The target is a bacterial GST N-terminal domain-containing protein.

Target sequence: MLDLYILETCPYSIKVMNYFDEHNISYNKKDITKTENLEKLIKLGGERQVPFLHDTDDDTSMYESDDIIEYVKNKK

Starting minibinder sequence: SLMLKRRLKRVLRRFFELYKKGAPPHVILKAMYLKFKELAKKYPDNENFQMKYNWVGEGYEKAKKGLTDEEIKEFIEDFLYSG

Folding the sequences together gives this model.
Amino acid sequence: MLDLYILETCPYSIKVMNYFDEHNISYNKKDITKTENLEKLIKLGGERQVPFLHDTDDDTSMYESDDIIEYVKNKK
Amino acid sequence: SLMLKRRLKRVLRRFFELYKKGAPPHVILKAMYLKFKELAKKYPDNENFQMKYNWVGEGYEKAKKGLTDEEIKEFIEDFLYSG
Repeated sequence: MLDLYILETCPYSIKVMNYFDEHNISYNKKDITKTENLEKLIKLGGERQVPFLHDTDDDTSMYESDDIIEYVKNKK
Repeated sequence: SLMLKRRLKRVLRRFFELYKKGAPPHVILKAMYLKFKELAKKYPDNENFQMKYNWVGEGYEKAKKGLTDEEIKEFIEDFLYSG
């Protein structure tokens, strides 16, 4: 399962969400304006930075919108 | 390119340091706007510079219409902590 940590006003977060929507990629949207999501982001990645991806299937995680998109492209 | 990714990271770090030192938020915002305007013009094909310039330009125009210091600080944090 893909957990994507985002801010709705961040154009990099929007770019990833648009890519996932356009390609019918299922994911959980984790808005970091909610404290529990921010705390988990920092625990997993170490910094308050968005977008951030956590693939809960294998605990892969990463920052950077371009790297996130490339990861999902290559997951097949 | 890798060189331009490094340049972007260095520029963002410099603004982050100014923010941590407590420089006035509107001064930081204007400086970010002018810097990314310069970078976007110099590297018109670089997506990151174009996105940063467009985003900071929107924030700068909103700030001129009347944002509080706290609203400007929130924008700066979101801008510096995104990619």

Every structure here, and every gain, loss or tie, is a computed estimate rather than a measurement.

The first round makes the replacement W55Q in the binder's third helix, and the result is a far poorer predicted binder. In the starting design, W55 rests against the target's C10, P11 and Y12, where a loop runs into a helix. With glutamine, the binder cannot be placed reliably on the target. This largely nonpolar patch probably suits a broad aromatic ring better than a polar amide. The starting design remains the running best.

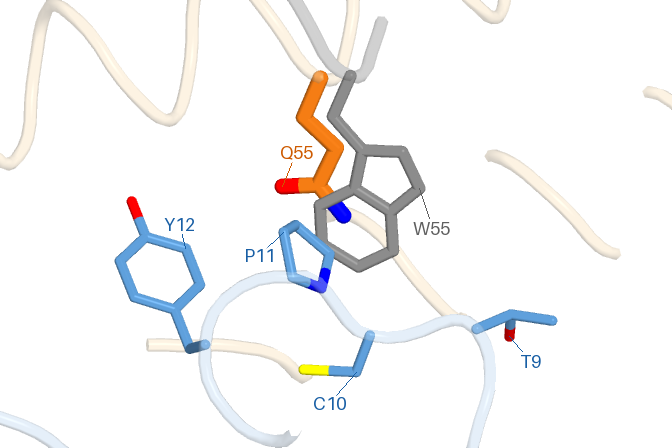
W55Q beside the target's T9, C10, P11 and Y12, with the old side chain in gray, the new one in orange and target residues in blue. In every panel, a dashed line is a polar contact in that particular model; only those that persist from model to model count as bonds in the text.

Next comes R14E, in the first helix, which leaves predicted binding about the same. Neither arginine nor glutamate keeps up a contact with the target, which may be why even a charge reversal passes unnoticed. The replacement is not kept.

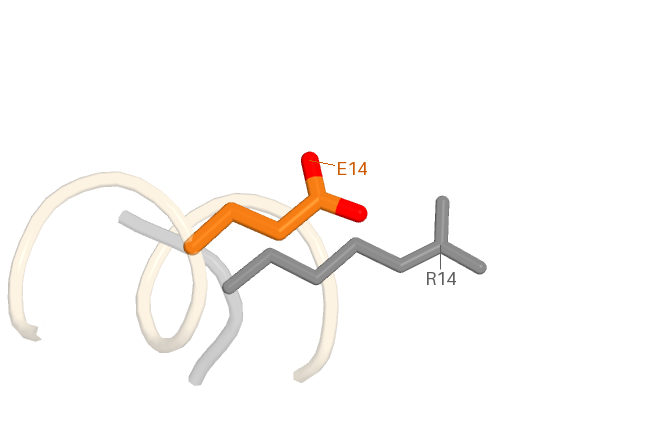
R14E, with no target residue close enough to draw.

E47F, in the third helix, gives a poorer predicted binder. The binder's E47 forms a salt bridge with the target's K15, although it also sits near the target's negatively charged D66. Phenylalanine removes the charge behind both the attraction and the repulsion, and the modelled complex becomes uncertain. On balance, the glutamate seems worth having.

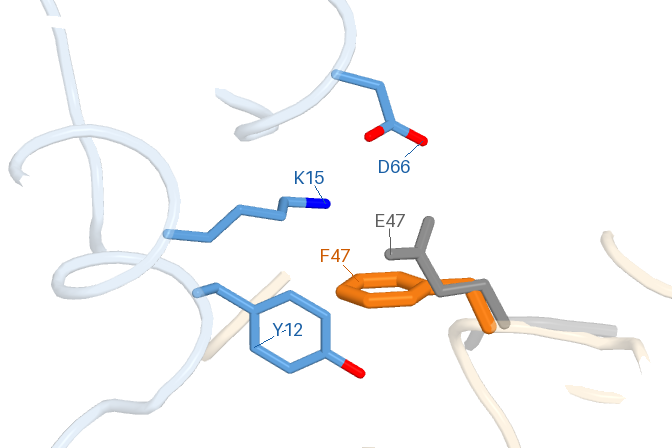
E47F with the target's Y12, K15 and D66.

One position along, N48F also makes the design a poorer predicted binder. N48 hydrogen-bonds to the target's Y12, something a phenylalanine side chain cannot do. The lost bond or the added bulk could be responsible, but the variant has no dependable bound structure to tell them apart.

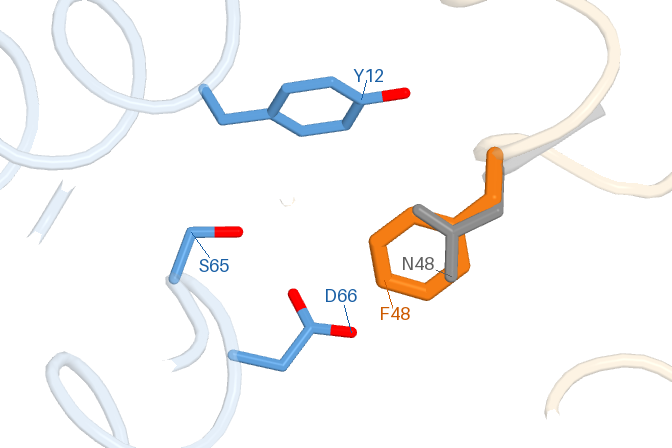
N48F near the target's Y12, S65 and D66.

With M51G, the design is a far poorer predicted binder. M51 reaches from the third helix to lie against the target's P11 and Y12, while the glycine variant finds no convincing fit. Glycine has no side chain to cover those rings and tends to loosen helices, so both effects may contribute.

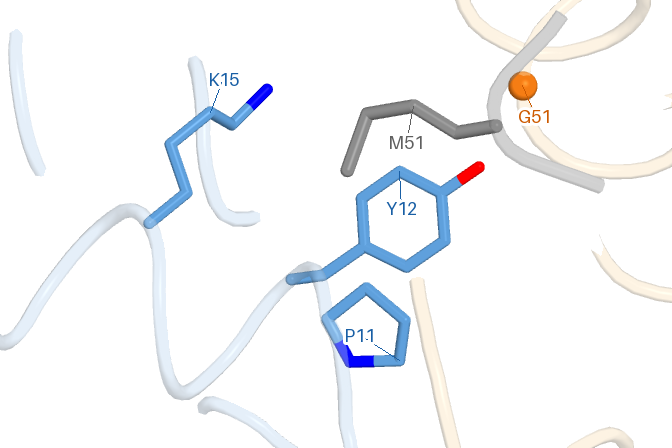
M51G alongside the target's P11, Y12 and K15.

The neighboring replacement K52A yields a much poorer predicted binder. Lysine is best known for its charge, but the binder's K52 also has a long hydrocarbon stem and leans on the target's Y12. Alanine is probably too short to do the same, though how this variant would bind is unclear.

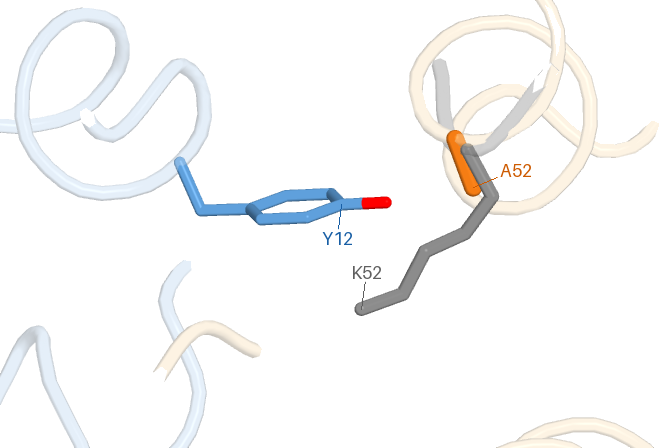
K52A and the target's Y12.

Round seven tries V27I in the second helix, and the design is neither a better nor a poorer predicted binder. Isoleucine adds a single carbon to an already branched, nonpolar side chain, and neither version has a lasting contact with the target. Valine stays.

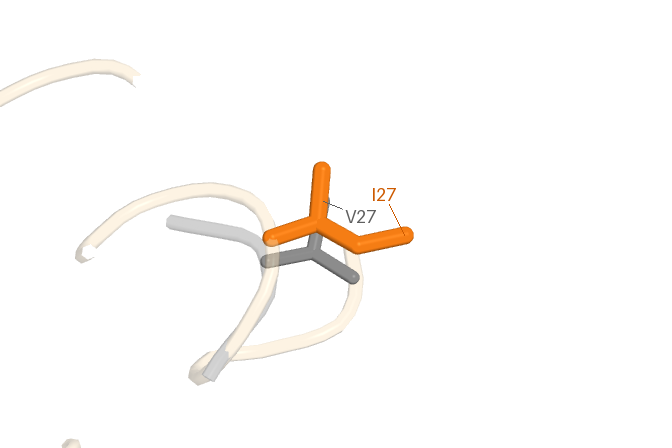
V27I, with no target residue within drawing range.

At the binder's C-terminus, G83N produces a comparable predicted binder. G83 uses its backbone to hydrogen-bond with the target's V50 and S65. Asparagine preserves those bonds and adds a hydrogen bond to the target's E64, with no evident benefit. A new polar contact may only repay the cost of pulling its partners away from water. The running best keeps glycine.

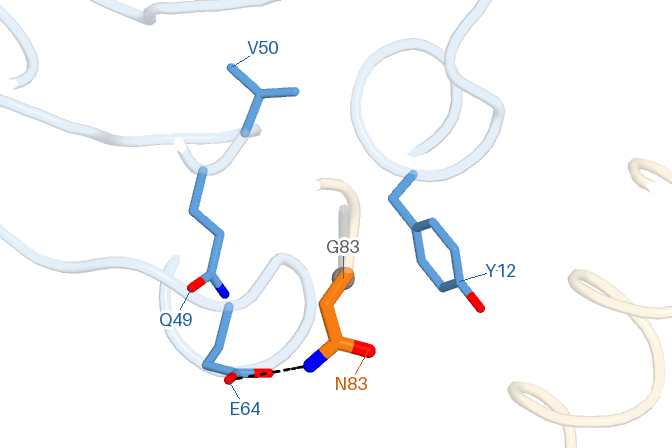
G83N among the target's Y12, Q49, V50 and E64.

S82I, in the same terminal loop, is a poorer predicted binder. The binder's S82 only grazes the target's C10, Y12 and V50. A larger nonpolar residue could in principle fill such a gap, yet isoleucine leaves the binding arrangement unresolved. Its branched side chain may crowd the site or bend the tail away from its backbone partners.

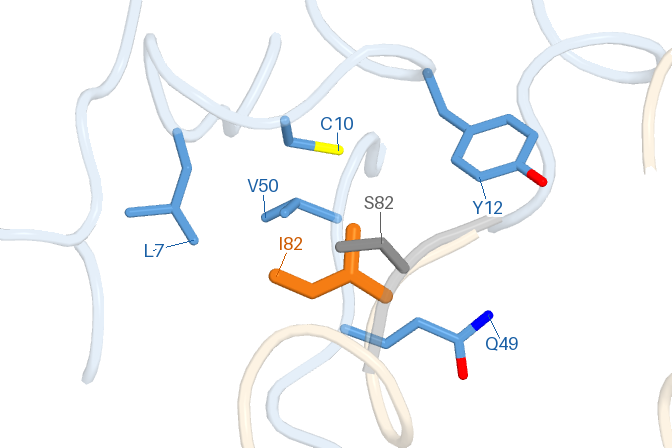
S82I with the target's L7, C10, Y12, Q49 and V50.

Round ten returns to the third helix with W55L, a far poorer predicted binder. Tryptophan's contacts with the target's C10, P11 and Y12 again give way to a complex that cannot be modelled with confidence. Since leucine and glutamine both fare badly, being nonpolar appears insufficient here. The size and flat face of tryptophan probably matter.

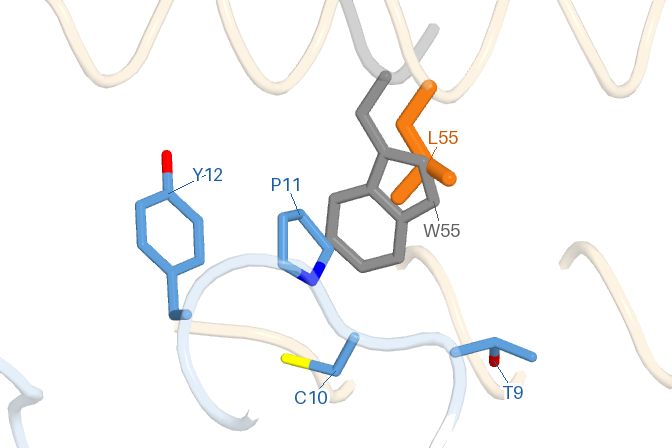
W55L beside the target's T9, C10, P11 and Y12.

In the fourth helix, E77R makes a better predicted binder. E77 only brushes the target's R48, whereas the new arginine settles against it, despite bringing positive charges together. Arginines can stack their flat ends or lay their stems side by side, so the closer fit may outweigh the repulsion. Charge alone would have suggested the opposite result. The E77R design becomes the running best.

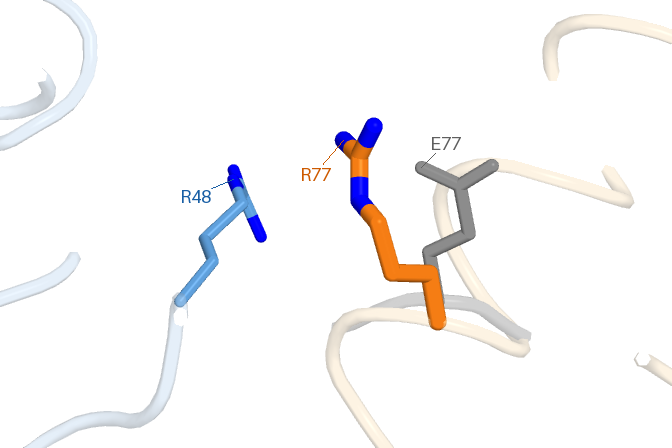
E77R and the target's R48.

Added to that design, N54D leaves predicted binding essentially unchanged. The position lies in the third helix right beside the binder's W55, but neither asparagine nor aspartate steadily engages the target. Being next to an interface residue in sequence does not put a side chain in the interface. N54 is retained.

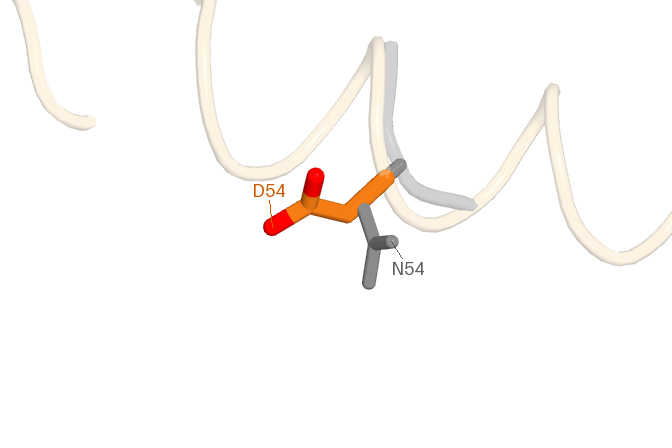
N54D, with no target residue near enough to show.

N48S turns out a poorer predicted binder than the running best. A hydrogen bond to the target's Y12 is still present, but it now comes from the binder's backbone instead of the asparagine side chain. With both bulky phenylalanine and small, polar serine falling short, the position seems to favor the reach and geometry of asparagine's amide.

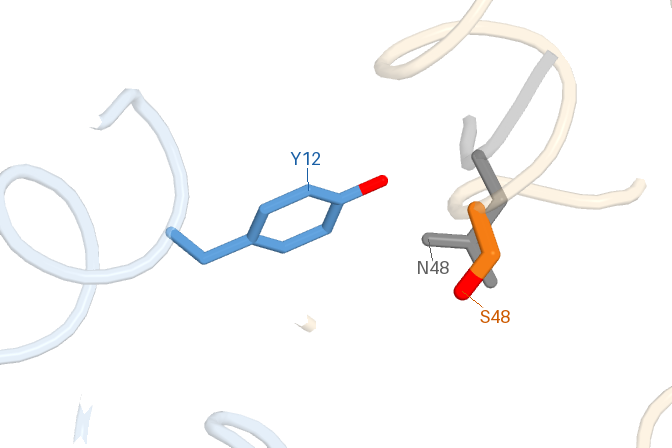
N48S next to the target's Y12.

Round fourteen brings K52R, and a better predicted binder. Arginine lies against the target's Y12 as lysine did, and also hydrogen-bonds to it. Elsewhere, the binder's E47 is no longer close to the like-charged D66 of the target. Taken with the alanine result, this suggests that length helps and that a tip able to reach a bonding partner helps further. K52R joins E77R in the running best.

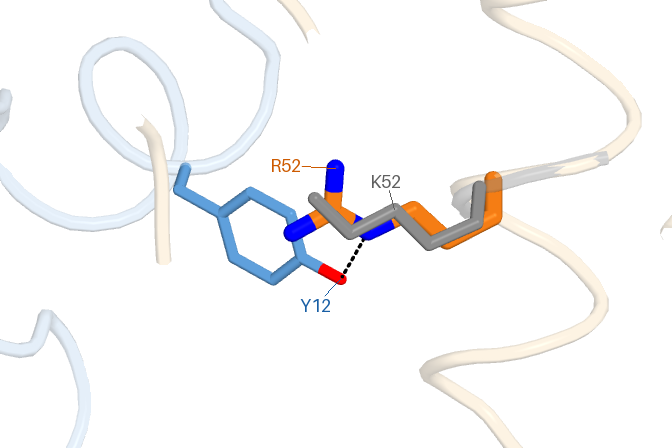
K52R with the target's Y12.

At the same position, R52Y gives a far poorer predicted binder. Arginine's close fit and hydrogen bond with the target's Y12 are exchanged for a complex with no trustworthy arrangement. Tyrosine is also large and able to hydrogen-bond, but its rigid ring may be unable to follow the path of a slender, flexible chain. Losing the positive charge could matter too.

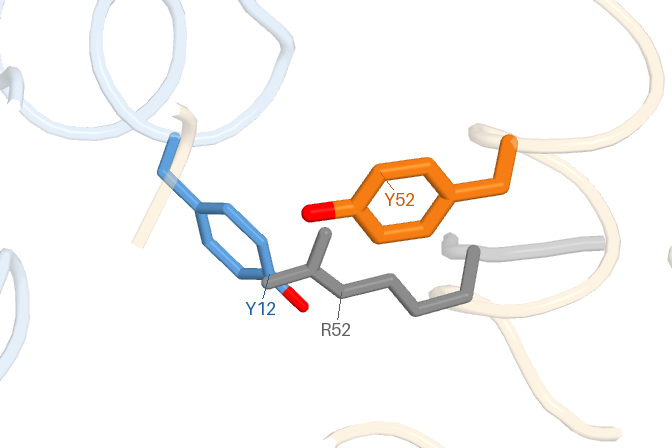
R52Y beside the target's Y12.

M51Q makes the design a much poorer predicted binder. Glutamine still sits against the target's P11 and Y12, much as methionine does, although the salt bridge between the binder's E47 and the target's K15 disappears. A polar amide is probably a poor substitute for methionine's greasy tip on these rings. Together with glycine, it points to a need for nonpolar bulk.

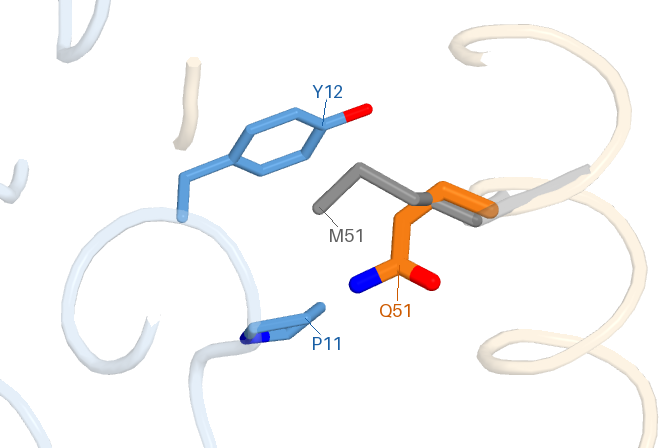
M51Q against the target's P11 and Y12.

Back at the C-terminus, G83K is a far poorer predicted binder. The backbone bonds to the target's V50 and S65 survive, and lysine rests on the target's E64, a seemingly agreeable match of charges. Farther off, the binder's E47 loses its salt bridge to the target's K15. That may contribute, but the local contacts do not explain so large a drop where asparagine was tolerated.

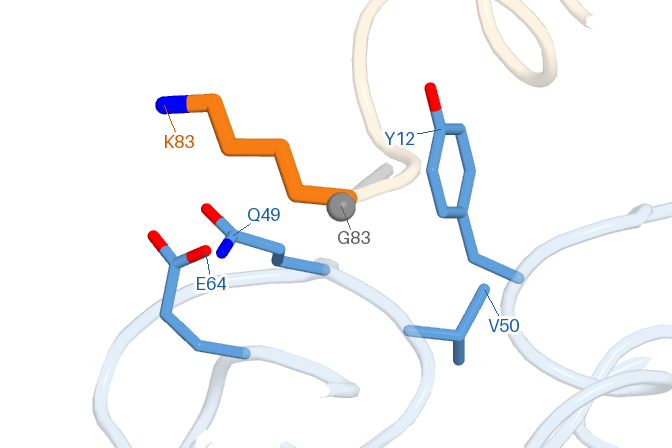
G83K among the target's Y12, Q49, V50 and E64.

With F16K, in the first helix, the design becomes a better predicted binder. Neither residue holds a contact with the target, and the one change seen at the interface is that the binder's Y81 stops leaning on the target's R48. The contacts do not account for the gain, which could be an indirect effect of the binder's fold or overall charge. F16K is carried into the running best.

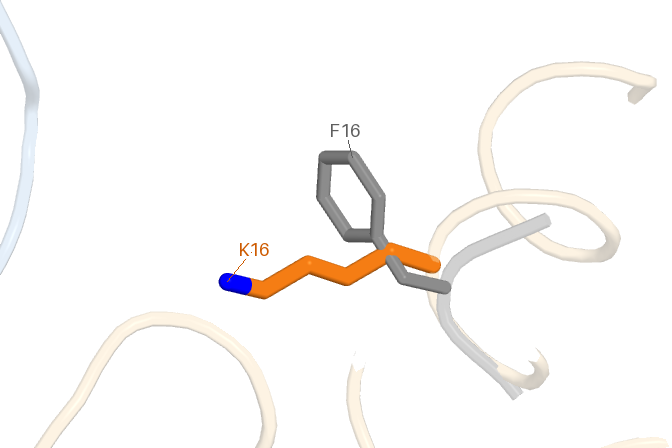
F16K, with no target residue close enough to appear.

H26R, in the second helix, gives an equally good predicted binder, or near enough. Histidine and arginine both lack a persistent contact with the target, so added positive charge away from the interface does not appear to help automatically. H26 stays.

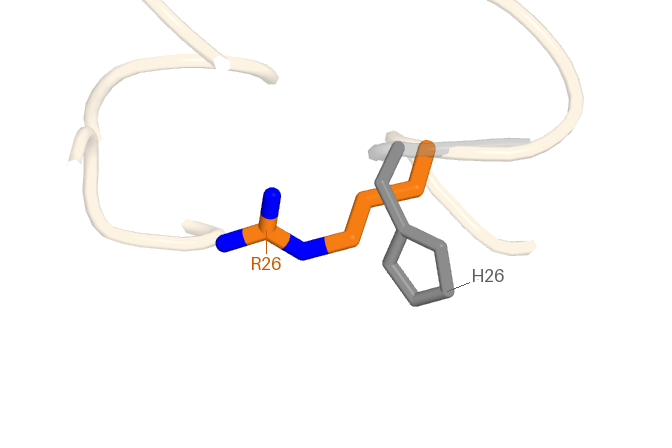
H26R, with no target residue in drawing range.

The best design overall combines F16K, K52R and E77R. It is a far better predicted binder than the start, and its interface is modelled with confidence.

Final sequence: SLMLKRRLKRVLRRFKELYKKGAPPHVILKAMYLKFKELAKKYPDNENFQMRYNWVGEGYEKAKKGLTDEEIKEFIRDFLYSG

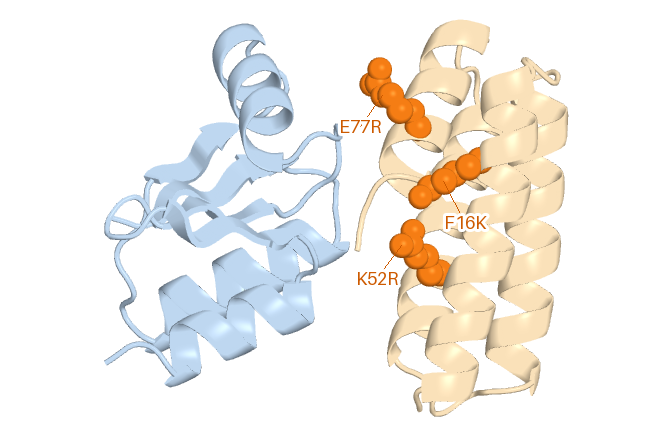
The whole final complex, with the target in pale blue, the binder in pale orange and the side chains changed by F16K, K52R and E77R as orange spheres.

What the predictions favor against this target is, above all, a helix fitted closely to its C10, P11 and Y12. On the binder, that means tryptophan's broad ring at 55, methionine's nonpolar bulk at 51, asparagine's amide at 48, and a long, flexible side chain at 52, preferably an arginine that both touches and hydrogen-bonds to the target's Y12. Beside this cluster, a glutamate at 47 pairs with the target's K15.

The binder's fourth helix and tail supply the rest of the modelled interface. Arginine is preferred to glutamate at 77, against the target's R48. The binder's D78, never varied, forms a salt bridge with that same residue and touches the target's L7. The binder's Y81, also untested, ends up against the target's Q49, while the tail's backbone bonds to the target's V50 and S65. The predictions favor serine over isoleucine at binder position 82, and accept glycine or asparagine at 83 but penalize lysine.

The replacements to avoid, on these predictions, are those that shrink the binder's W55 or M51 or make them polar, shorten the side chains at 48 or 52, or put aromatic rings at 47, 48 or 52. Away from the interface, the replacements tried at 14, 26, 27 and 54 make little predicted difference, while lysine at 16 is favored for reasons the contacts leave open.